# Learning an Antibody Interface on a Phage Connector Protein

## The target and its site

The target is a gp6-like head-tail connector protein from a phage sequence of *Fructilactobacillus fructivorans*; the sequence may be one domain of it. Connectors of this kind help join a phage's head to its tail.

Target: MPELNDFKDTIKVLGNDEDSLLQGYLNVAEANVQNAVGSNVPGFFERDEIRDAYNICVYSLAGAFYTYRIALSDTPTYDVSFTYKSLIGFMRSKYDVLESEQNEDDDNG

The binder is an antibody Fv, a heavy and a light variable domain. Residues are numbered sequentially along each chain shown.

Starting design: VH: QVQLQESGAEVMKPGASVKISCKATGYTFMFDYFEWVKQRPGHGLEWIGEIEPFIGSAYYNEKFKGKATFTADTSSNTAYMQLSSLTSEDSAVYYCARDYHLSQYWGQGTTLTVSS VL: DIELTQSPATLSVTPGDSVSLSCRASQSVEYNIHWYQQKSHESPRLLIKYRKLRASGIPSRFSGSGSGTDFTLSINSVETEDFGMYFCQQWDGMVSTFGGGTKLEIK

The predicted pose of the binder on its target:
């Protein structure tokens, strides 16, 4: 799961002066990735086949926020990496299958 | 209830630019992706690209780079597509759409006519 | 680029018939094929996502199958509201292409 020190290592930030800001970027990035993928399958992002892709997406997005010094209440236009978009697509495809299976089980009873 | 309302039909001259809007209601679109699709008579559907409005991240089909530009205004829940340097090839119906898991929402379409 | 070839271009049937619409990809797309319906003067509507997952509110008479390069949309017992255009789409979360469409019309 995403952690501040791992994020700081990813973007090569030393010291603790910006910890509150960086944690804010992580929190917003997590909310964004979870919304883009889905949040109605319990434990989805902790699954072995998902966890690494999720962490990479969160760190990539939070790193973009840091690089462009984006205000968390407004959004300028910028590109995200090909890898980020590809991993979002991967997670969405797995999520949609699992959510569909969950709903079918409920319907059958 | 989620609804996407596009701006009205446009008649434009070659060389001009146009901005098509897509207003979302019943949902905060800030954390979602909006798709743009072109449909010409006899040419089917073409994907133009997408925007994530919160971070302003836009990704374009190579065919439409330089032609289409996406923006979003999160305070009004409205996505925009600007088409520049219009030609008769740009005459089409343009759709915005939101893809959310096993649900999709589509605008009603904006007809653009480019004629001299 | 991936091309999607839909066949037949037009399919004329009587209500109650069961039909199959074909979508062939120029290279493997695994399960990343989605199916849409578009009636005259309407926006497209998602029917099937990821080859076989019915979208919300889609009747069980619609089903999808296939893998790799060959995909099929099946409609069991066509109803009068089913006539219109059907498109397949390849989409992997990055780039999207659509097939040319199959027109389902009343015989």
């Amino acid at each position: 799961m995403p952690e501040l020190n791992d994020f700081k290592d990813t973007i090569k930030v030393l010291g603790n002066d910006e910890d509150s800001l960086l944690q804010g970027y992580l929190n917003v990035a997590e909310a964004n990735v979870q919304n883009a993928v889905g949040s109605n399958v319990p434990g989805f992002f902790e699954r072995d086949e998902i966890r690494d892709a999720y962490n990479i997406c969160v760190y990539s997005l939070a790193g973009a926020f840091y690089t462009y010094r984006i205000a968390l209440s407004d959004t300028p236009t910028y590109d995200v990496s090909f890898t980020y978009k590809s991993l979002i697509g991967f997670m969405r495809s797995k999520y949609d299958v699992l959510e569909s299976e969950q709903n079918e089980d409920d319907d059958n009873g | 209830q989620v609804q996407l309302q596009e701006s009205g039909a446009e008649v434009m001259k070659p060389g001009a630019s146009v901005k098509i809007s897509c207003k979302a209601t019943g949902y905060t679109f800030m954390f979602d992706y909006f798709e743009w699709v072109k449909q010409r008579p006899g040419h089917g559907l073409e994907w133009i690209g997408e925007i994530e409005p919160f971070i302003g991240s836009a990704y374009y089909n190579e065919k439409f780079k330089g032609k289409a530009t996406f923006t979003a205004d999160t305070s009004s829940n409205t996505a925009y597509m600007q088409l520049s340097s219009l030609t008769s090839e740009d005459s089409a119906v343009y759709y915005c759409a939101r893809d959310y898991h096993l649900s999709q929402y589509w605008g009603q379409g904006t007809t653009l006519t480019v004629s001299s | 680029d991936i091309e999607l070839t839909q066949s037949p271009a037009t399919l004329s049937v009587t209500p109650g018939d069961s039909v199959s619409l074909s979508c062939r990809a120029s290279q493997s797309v695994e399960y990343n094929i989605h199916w849409y319906q578009q009636k005259s003067h309407e926006s497209p509507r998602l029917l099937i996502k990821y080859r076989k997952l019915r979208a919300s509110g889609i009747p069980s008479r619609f089903s999808g199958s296939g893998s790799g390069t060959d995909f099929t949309l099946s409609i069991n017992s066509v109803e009068t509201e089913d006539f219109g255009m059907y498109f397949c789409q390849q989409w992997d979360g990055m780039v999207s292409t659509f097939g040319g469409g199959t027109k389902l019309e009343i015989k």

The site lies on target helices. It mixes greasy residues (L61, A64, F65, V80, F82) with polar ones (N32, N35, S81) and charged ones (K85, R92, D96). Everything here about structure and binding is inferred by computation; none of it was observed in an experiment.

Each variant below is compared with the baseline, the best design so far. At first, that is the starting design.

## Loop tips on both chains

**Problem.** What does heavy G56N + D99P do to the binder's affinity for the target? G56 is in the second heavy loop, D99 in the third.

**Solution.** It lowers it, by prediction, so the baseline stays. Neither the baseline nor the variant has a reliably predicted placement on the target, so there are no contacts to explain the drop. One possible factor is that proline stiffens a backbone, which may not suit the third loop.

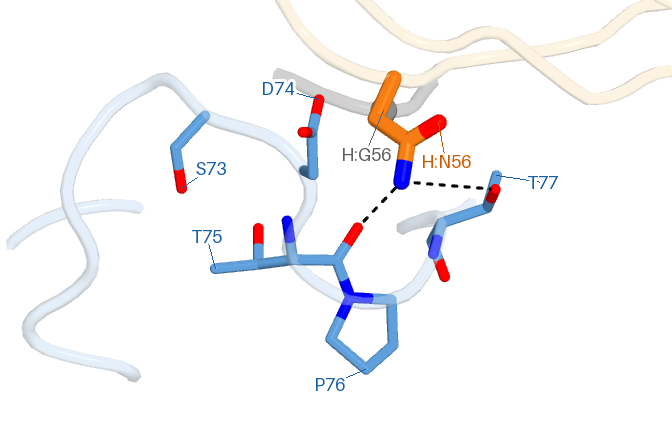
Heavy G56N, with the old side chain in gray, the new one in orange and target residues S73, D74, T75, P76 and T77 in blue. Here and below, any dashes link polar atoms that lie close in one sampled model; only those that persist from model to model count as bonds in the text.

**Problem.** If I introduce heavy L102P + light M94L, does binding go down? Both residues belong to third loops, one on each chain.

**Solution.** Yes, it is predicted to drop, and the baseline is unchanged. Again the placement is too uncertain to read contacts from. M94L swaps one greasy side chain for another, while L102P puts in a rigid proline, but the two changes can't be separated here.

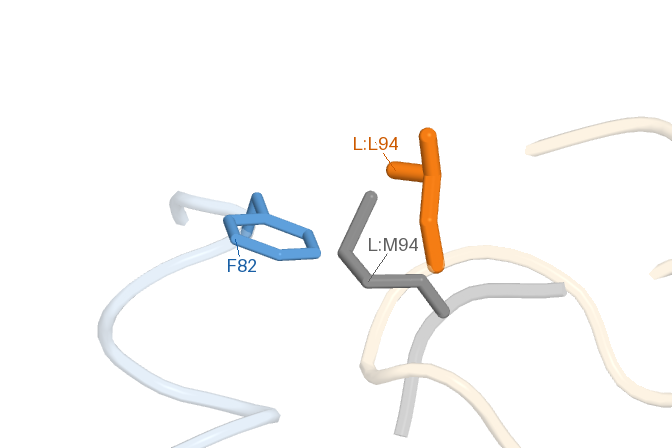
Light M94L near target F82, with the old binder laid onto the new pose.

## The greasy patch around L61 and F65

**Problem.** Is heavy F31I + I55F deleterious to binding of the target? F31 is in the first heavy loop, I55 in the second.

**Solution.** No; it is predicted to be advantageous, and this variant becomes the baseline. It also brings the first trustworthy placement. Heavy I31 rests against target L61 and Y84, while heavy F55 reaches L61, A64, F65 and V80. A likely reason is that greasy side chains suit a greasy patch, though the old residues were greasy too, and the pair can't be split.

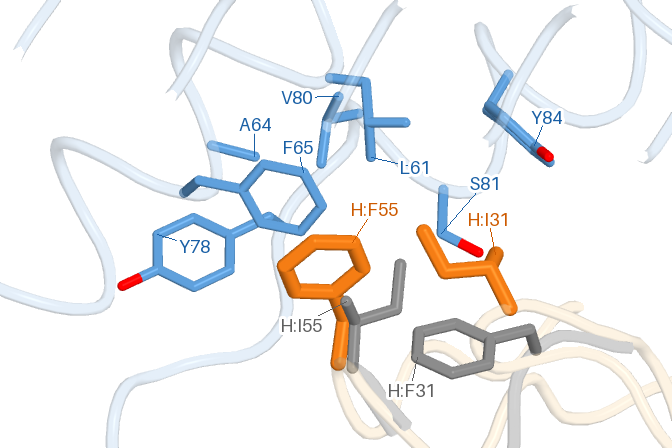
Heavy F31I and I55F beside target L61, A64, F65, Y78, V80, S81 and Y84, with the old binder laid onto the new pose.

**Problem.** Is heavy Y27L + Y33E likely to make the binder stickier toward the target? Both tyrosines sit in the first heavy loop.

**Solution.** No, it is likely far less sticky, so the baseline holds. In the baseline, Y27 hydrogen-bonds to target N35. Y33 hydrogen-bonds to S81, both side chain and backbone, and lies against Y84 and K85. The variant has no dependable placement, so none of these contacts can be counted on. Both changes remove an aromatic ring, which may be part of the cost.

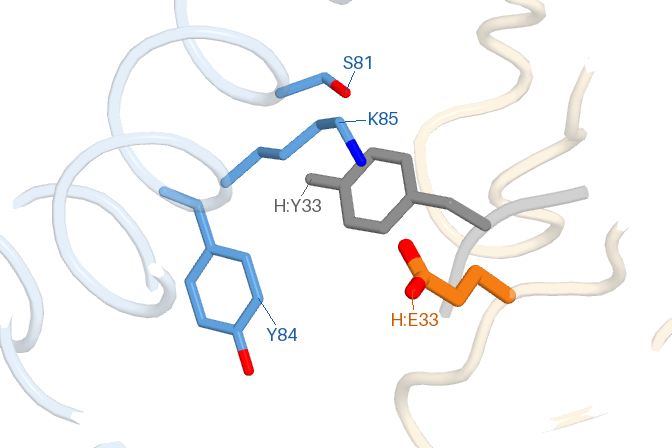
Heavy Y33E near target S81, Y84 and K85.

**Problem.** Thinking about heavy I31M + D99S for the binder. Worth it?

**Solution.** Probably not; binding is predicted to fall by a large margin, and the baseline remains. I31 had been covering L61 and Y84, while D99, in the third heavy loop, only grazed R92. The variant's placement is unreliable. Methionine is greasy as well, so lost greasiness doesn't explain the size of the fall, and the contacts offer no clear reason.

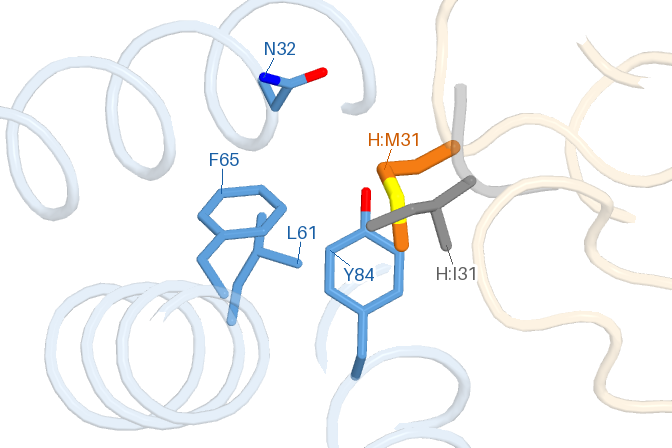
Heavy I31M near target N32, L61, F65 and Y84.

**Problem.** What does heavy I31M + F55R do to the binder's affinity for the target?

**Solution.** It lowers it, with a large predicted loss, and the baseline stays. F55 was filling the patch formed by L61, A64, F65 and V80, and the variant loses its dependable placement. Arginine is charged and would be expected to fit poorly among those greasy residues. I31M is present too, so the loss can't be pinned on F55R alone.

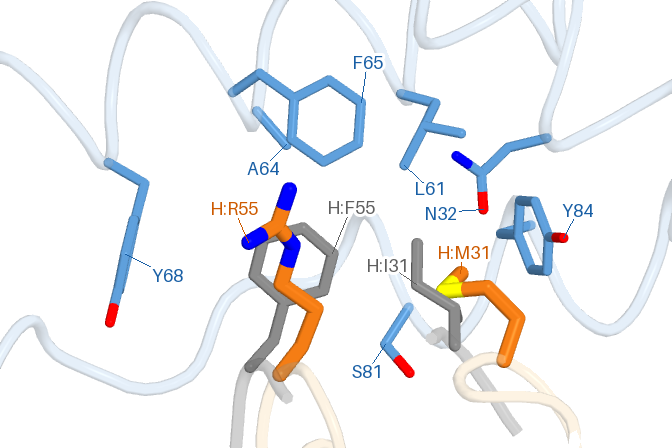
Heavy I31M and F55R near target N32, L61, A64, F65, Y68, S81 and Y84, with the variant laid onto the earlier design's pose.

## Around S81

**Problem.** If I introduce heavy Y33F + light Y31N, does binding go down? Light Y31 is in the first light loop.

**Solution.** No, it is predicted to go up, and this variant is the new baseline. Heavy F33 gives up the hydrogen bonds to S81 but still lies against S81 and K85. Nearby, heavy S57 picks up a hydrogen bond to S81. Light Y31 had made only slight contact with S93 and K94, and N31 makes none that lasts. Phenylalanine keeps the aromatic ring, which may be what matters most at position 33.

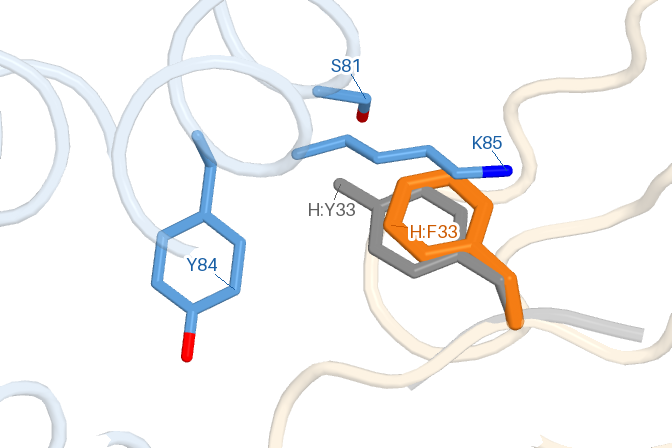
Heavy Y33F near target S81, Y84 and K85.

**Problem.** Is heavy G56L + S57N deleterious to binding of the target? These neighbors sit in the second heavy loop.

**Solution.** Yes, strongly deleterious by prediction, so the baseline stands. G56 had no lasting contact, while S57 hydrogen-bonded to S81. The variant has no placement to trust. Both new side chains are bulkier, so crowding is a plausible cause, but neither change can be singled out.

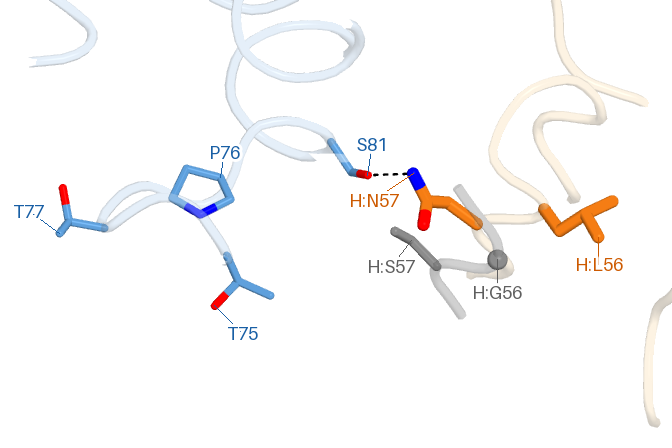
Heavy G56L and S57N near target T75, P76, T77 and S81.

## The light chain's edge, near D96

**Problem.** Is heavy Y100D + light L53V likely to make the binder stickier toward the target? Y100 is in the third heavy loop, L53 in the second light loop.

**Solution.** Yes, likely stickier, and this variant takes over as the baseline. Light L53 touched D96 and V97; the smaller V53 touches V97 and S100. Light K49 now forms a salt bridge with D96, a natural pairing of opposite charges. Heavy D100 grazes R92 just as Y100 did. Some contacts go: heavy F29 leaves A36, and heavy H101 leaves A36 and D96. The new salt bridge may outweigh them.

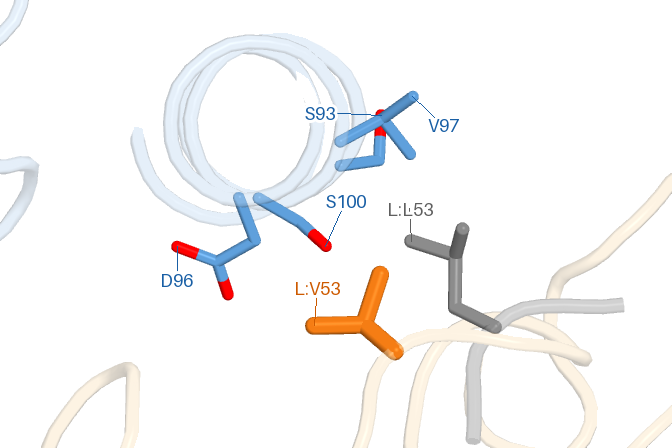
Light L53V near target S93, D96, V97 and S100.

## Polar partners at N35 and K85

**Problem.** Thinking about heavy F29N + F54Y + G56R + light S96Y for the binder. Worth it? The heavy changes are in the first and second loops, the light one in the third.

**Solution.** Probably, yes. A gain in binding is predicted, and this variant becomes the baseline. Heavy N29 still touches N35 and adds a hydrogen bond to it. Heavy Y54 keeps F65 and reaches Y68. Light Y96, replacing a serine with no lasting contact, both hydrogen-bonds to K85 and lies against it. Heavy R56 has no lasting contact. The new polar contacts may help, but four changes arrive together, so none earns the credit alone.

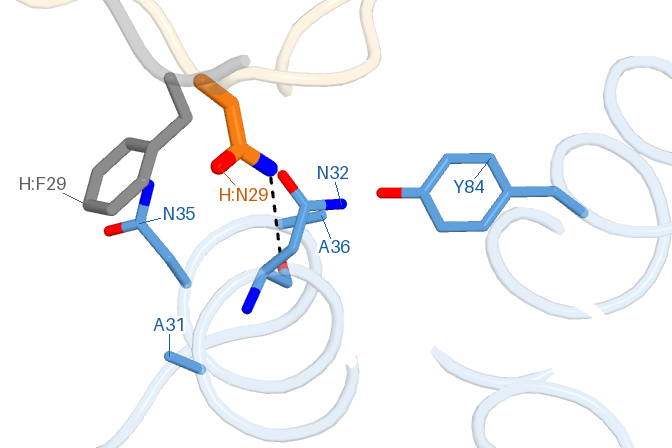
Heavy F29N near target A31, N32, N35, A36 and Y84.

## Returning to the heavy loops

**Problem.** What does heavy I31L + S57T do to the binder's affinity for the target?

**Solution.** It lowers it, by prediction, and the baseline stays. L31 keeps L61 and Y84 but trades F65 for N32. T57 keeps its hydrogen bond to S81 but moves off F82. Both are small swaps between similar side chains. Losing greasy contact with F65 and F82 may contribute.

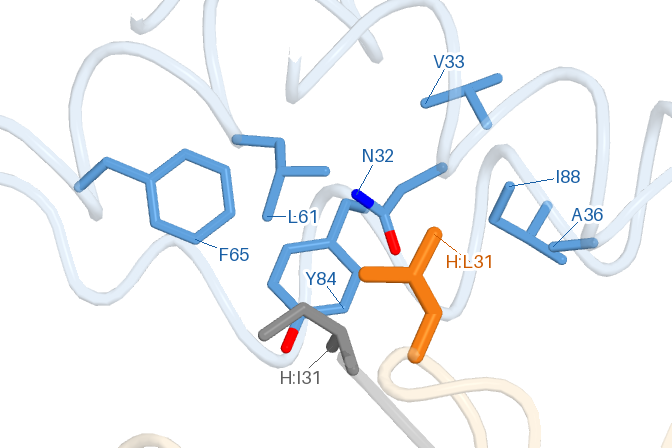
Heavy I31L near target N32, V33, A36, L61, F65, Y84 and I88.

**Problem.** If I introduce heavy S57N + light K49P, does binding go down? K49 is a framework residue beside the second light loop.

**Solution.** Yes, it is predicted to drop, so the baseline is kept. N57 actually gains hydrogen bonds, to the backbone of T77 and Y78, while keeping the one to S81. P49, however, has no charge and loses the salt bridge with D96. That loss is the likelier cause, though the changes were not tested apart.

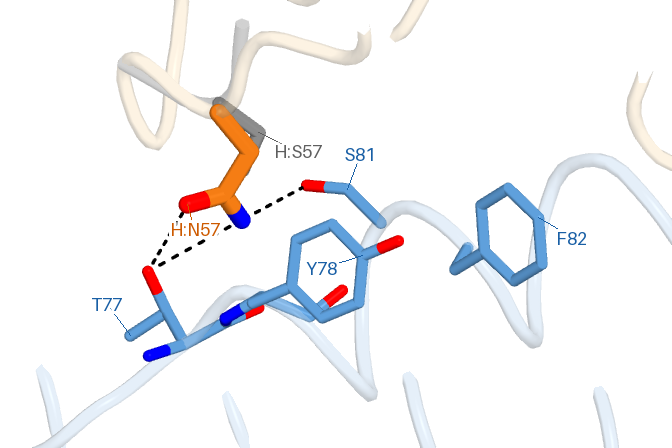
Heavy S57N near target T77, Y78, S81 and F82.

**Problem.** Is heavy N29H + M30L deleterious to binding of the target? Both residues are in the first heavy loop.

**Solution.** No, it is predicted to be neutral, and the baseline is left in place. H29 only brushes N35 and A36, without N29's hydrogen bond. L30 stays against F65, but the backbone hydrogen bond from position 30 to N32 is gone. These contacts therefore seem to carry little weight, or something unseen makes up for them.

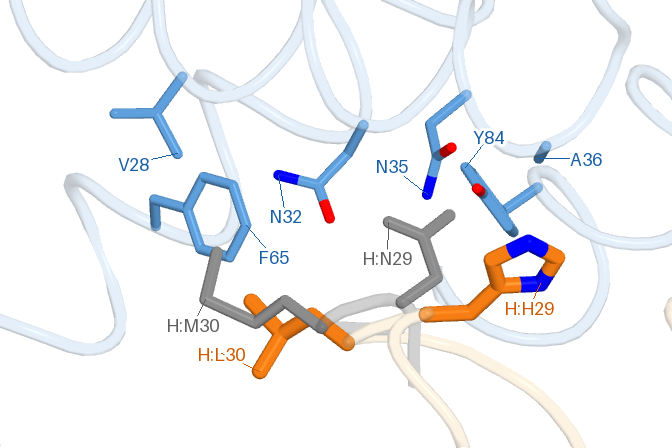
Heavy N29H and M30L near target V28, N32, N35, A36, F65 and Y84.

**Problem.** Is heavy E52R + light Y96R likely to make the binder stickier toward the target?

**Solution.** No, likely less sticky, so the baseline holds. R52 still hydrogen-bonds to S81 and adds contact with F82, yet both new arginines lie near K85. Light R96 also loses Y96's hydrogen bond to that lysine. Repulsion between positive charges is a reasonable explanation.

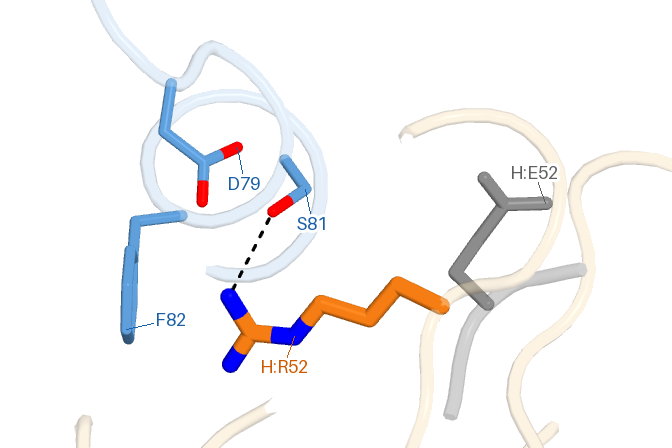
Heavy E52R near target D79, S81 and F82.

**Problem.** Thinking about heavy F55L + light Y50R for the binder. Worth it? Y50 is in the second light loop.

**Solution.** Probably not; binding is predicted to fall, and the baseline stays. F55 had covered L61, A64, F65, Y68 and V80. L55 loses all of them and keeps only a hydrogen bond from its backbone to T77. Light R50 holds on to R92, S93 and D96 and even gains a salt bridge with D96. Leucine is greasy but lacks phenylalanine's broad ring, so the emptied patch probably outweighs the gain.

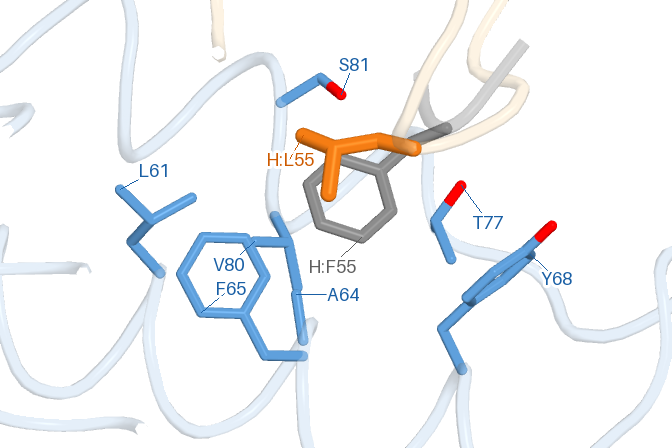
Heavy F55L near target L61, A64, F65, Y68, T77, V80 and S81.

## The best design and what this target wants

The best design overall is the variant that introduced heavy F29N, F54Y and G56R with light S96Y. It is predicted to bind far better than the starting design.

Best design: VH: QVQLQESGAEVMKPGASVKISCKATGYTNMIDFFEWVKQRPGHGLEWIGEIEPYFRSAYYNEKFKGKATFTADTSSNTAYMQLSSLTSEDSAVYYCARDDHLSQYWGQGTTLTVSS VL: DIELTQSPATLSVTPGDSVSLSCRASQSVENNIHWYQQKSHESPRLLIKYRKVRASGIPSRFSGSGSGTDFTLSINSVETEDFGMYFCQQWDGMVYTFGGGTKLEIK

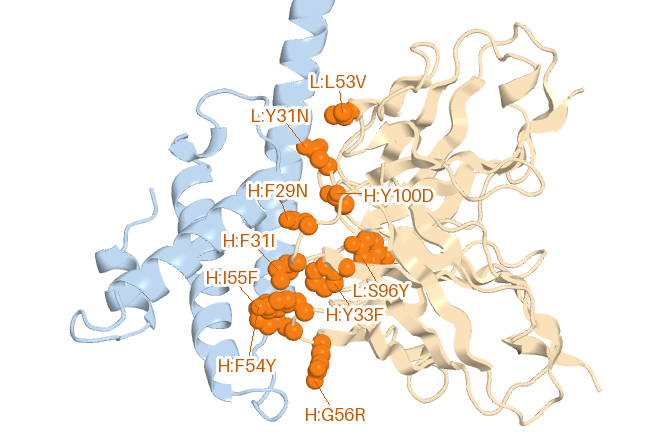
The whole final complex, with the target in pale blue, the binder in pale orange and the side chains that differ from the start as orange spheres.

The predictions favor a greasy core from the heavy chain. Position 55 wants phenylalanine against L61, A64, F65, Y68 and V80; arginine and leucine there both came with losses. Position 31 favors isoleucine: leucine and, more severely, methionine appeared in weaker variants, always with a partner change. Position 33 seems to want an aromatic ring, and phenylalanine serves without tyrosine's hydrogen bonds.

Around that core, small serine at heavy 57 suits S81; asparagine and threonine appeared only in weaker variants. Target K85 calls for negative or aromatic partners: heavy E35 and E50 form salt bridges with it, and light Y96 both hydrogen-bonds and lies against it. Light K49 answers D96 with the opposite charge. Heavy 29 is more forgiving, with asparagine and histidine predicted about equal.

What to avoid, on this evidence, is added positive charge near K85, a charged side chain in the greasy patch, and loss of the lysine facing D96. Proline in the third heavy loop also looks risky, though it was never tried alone.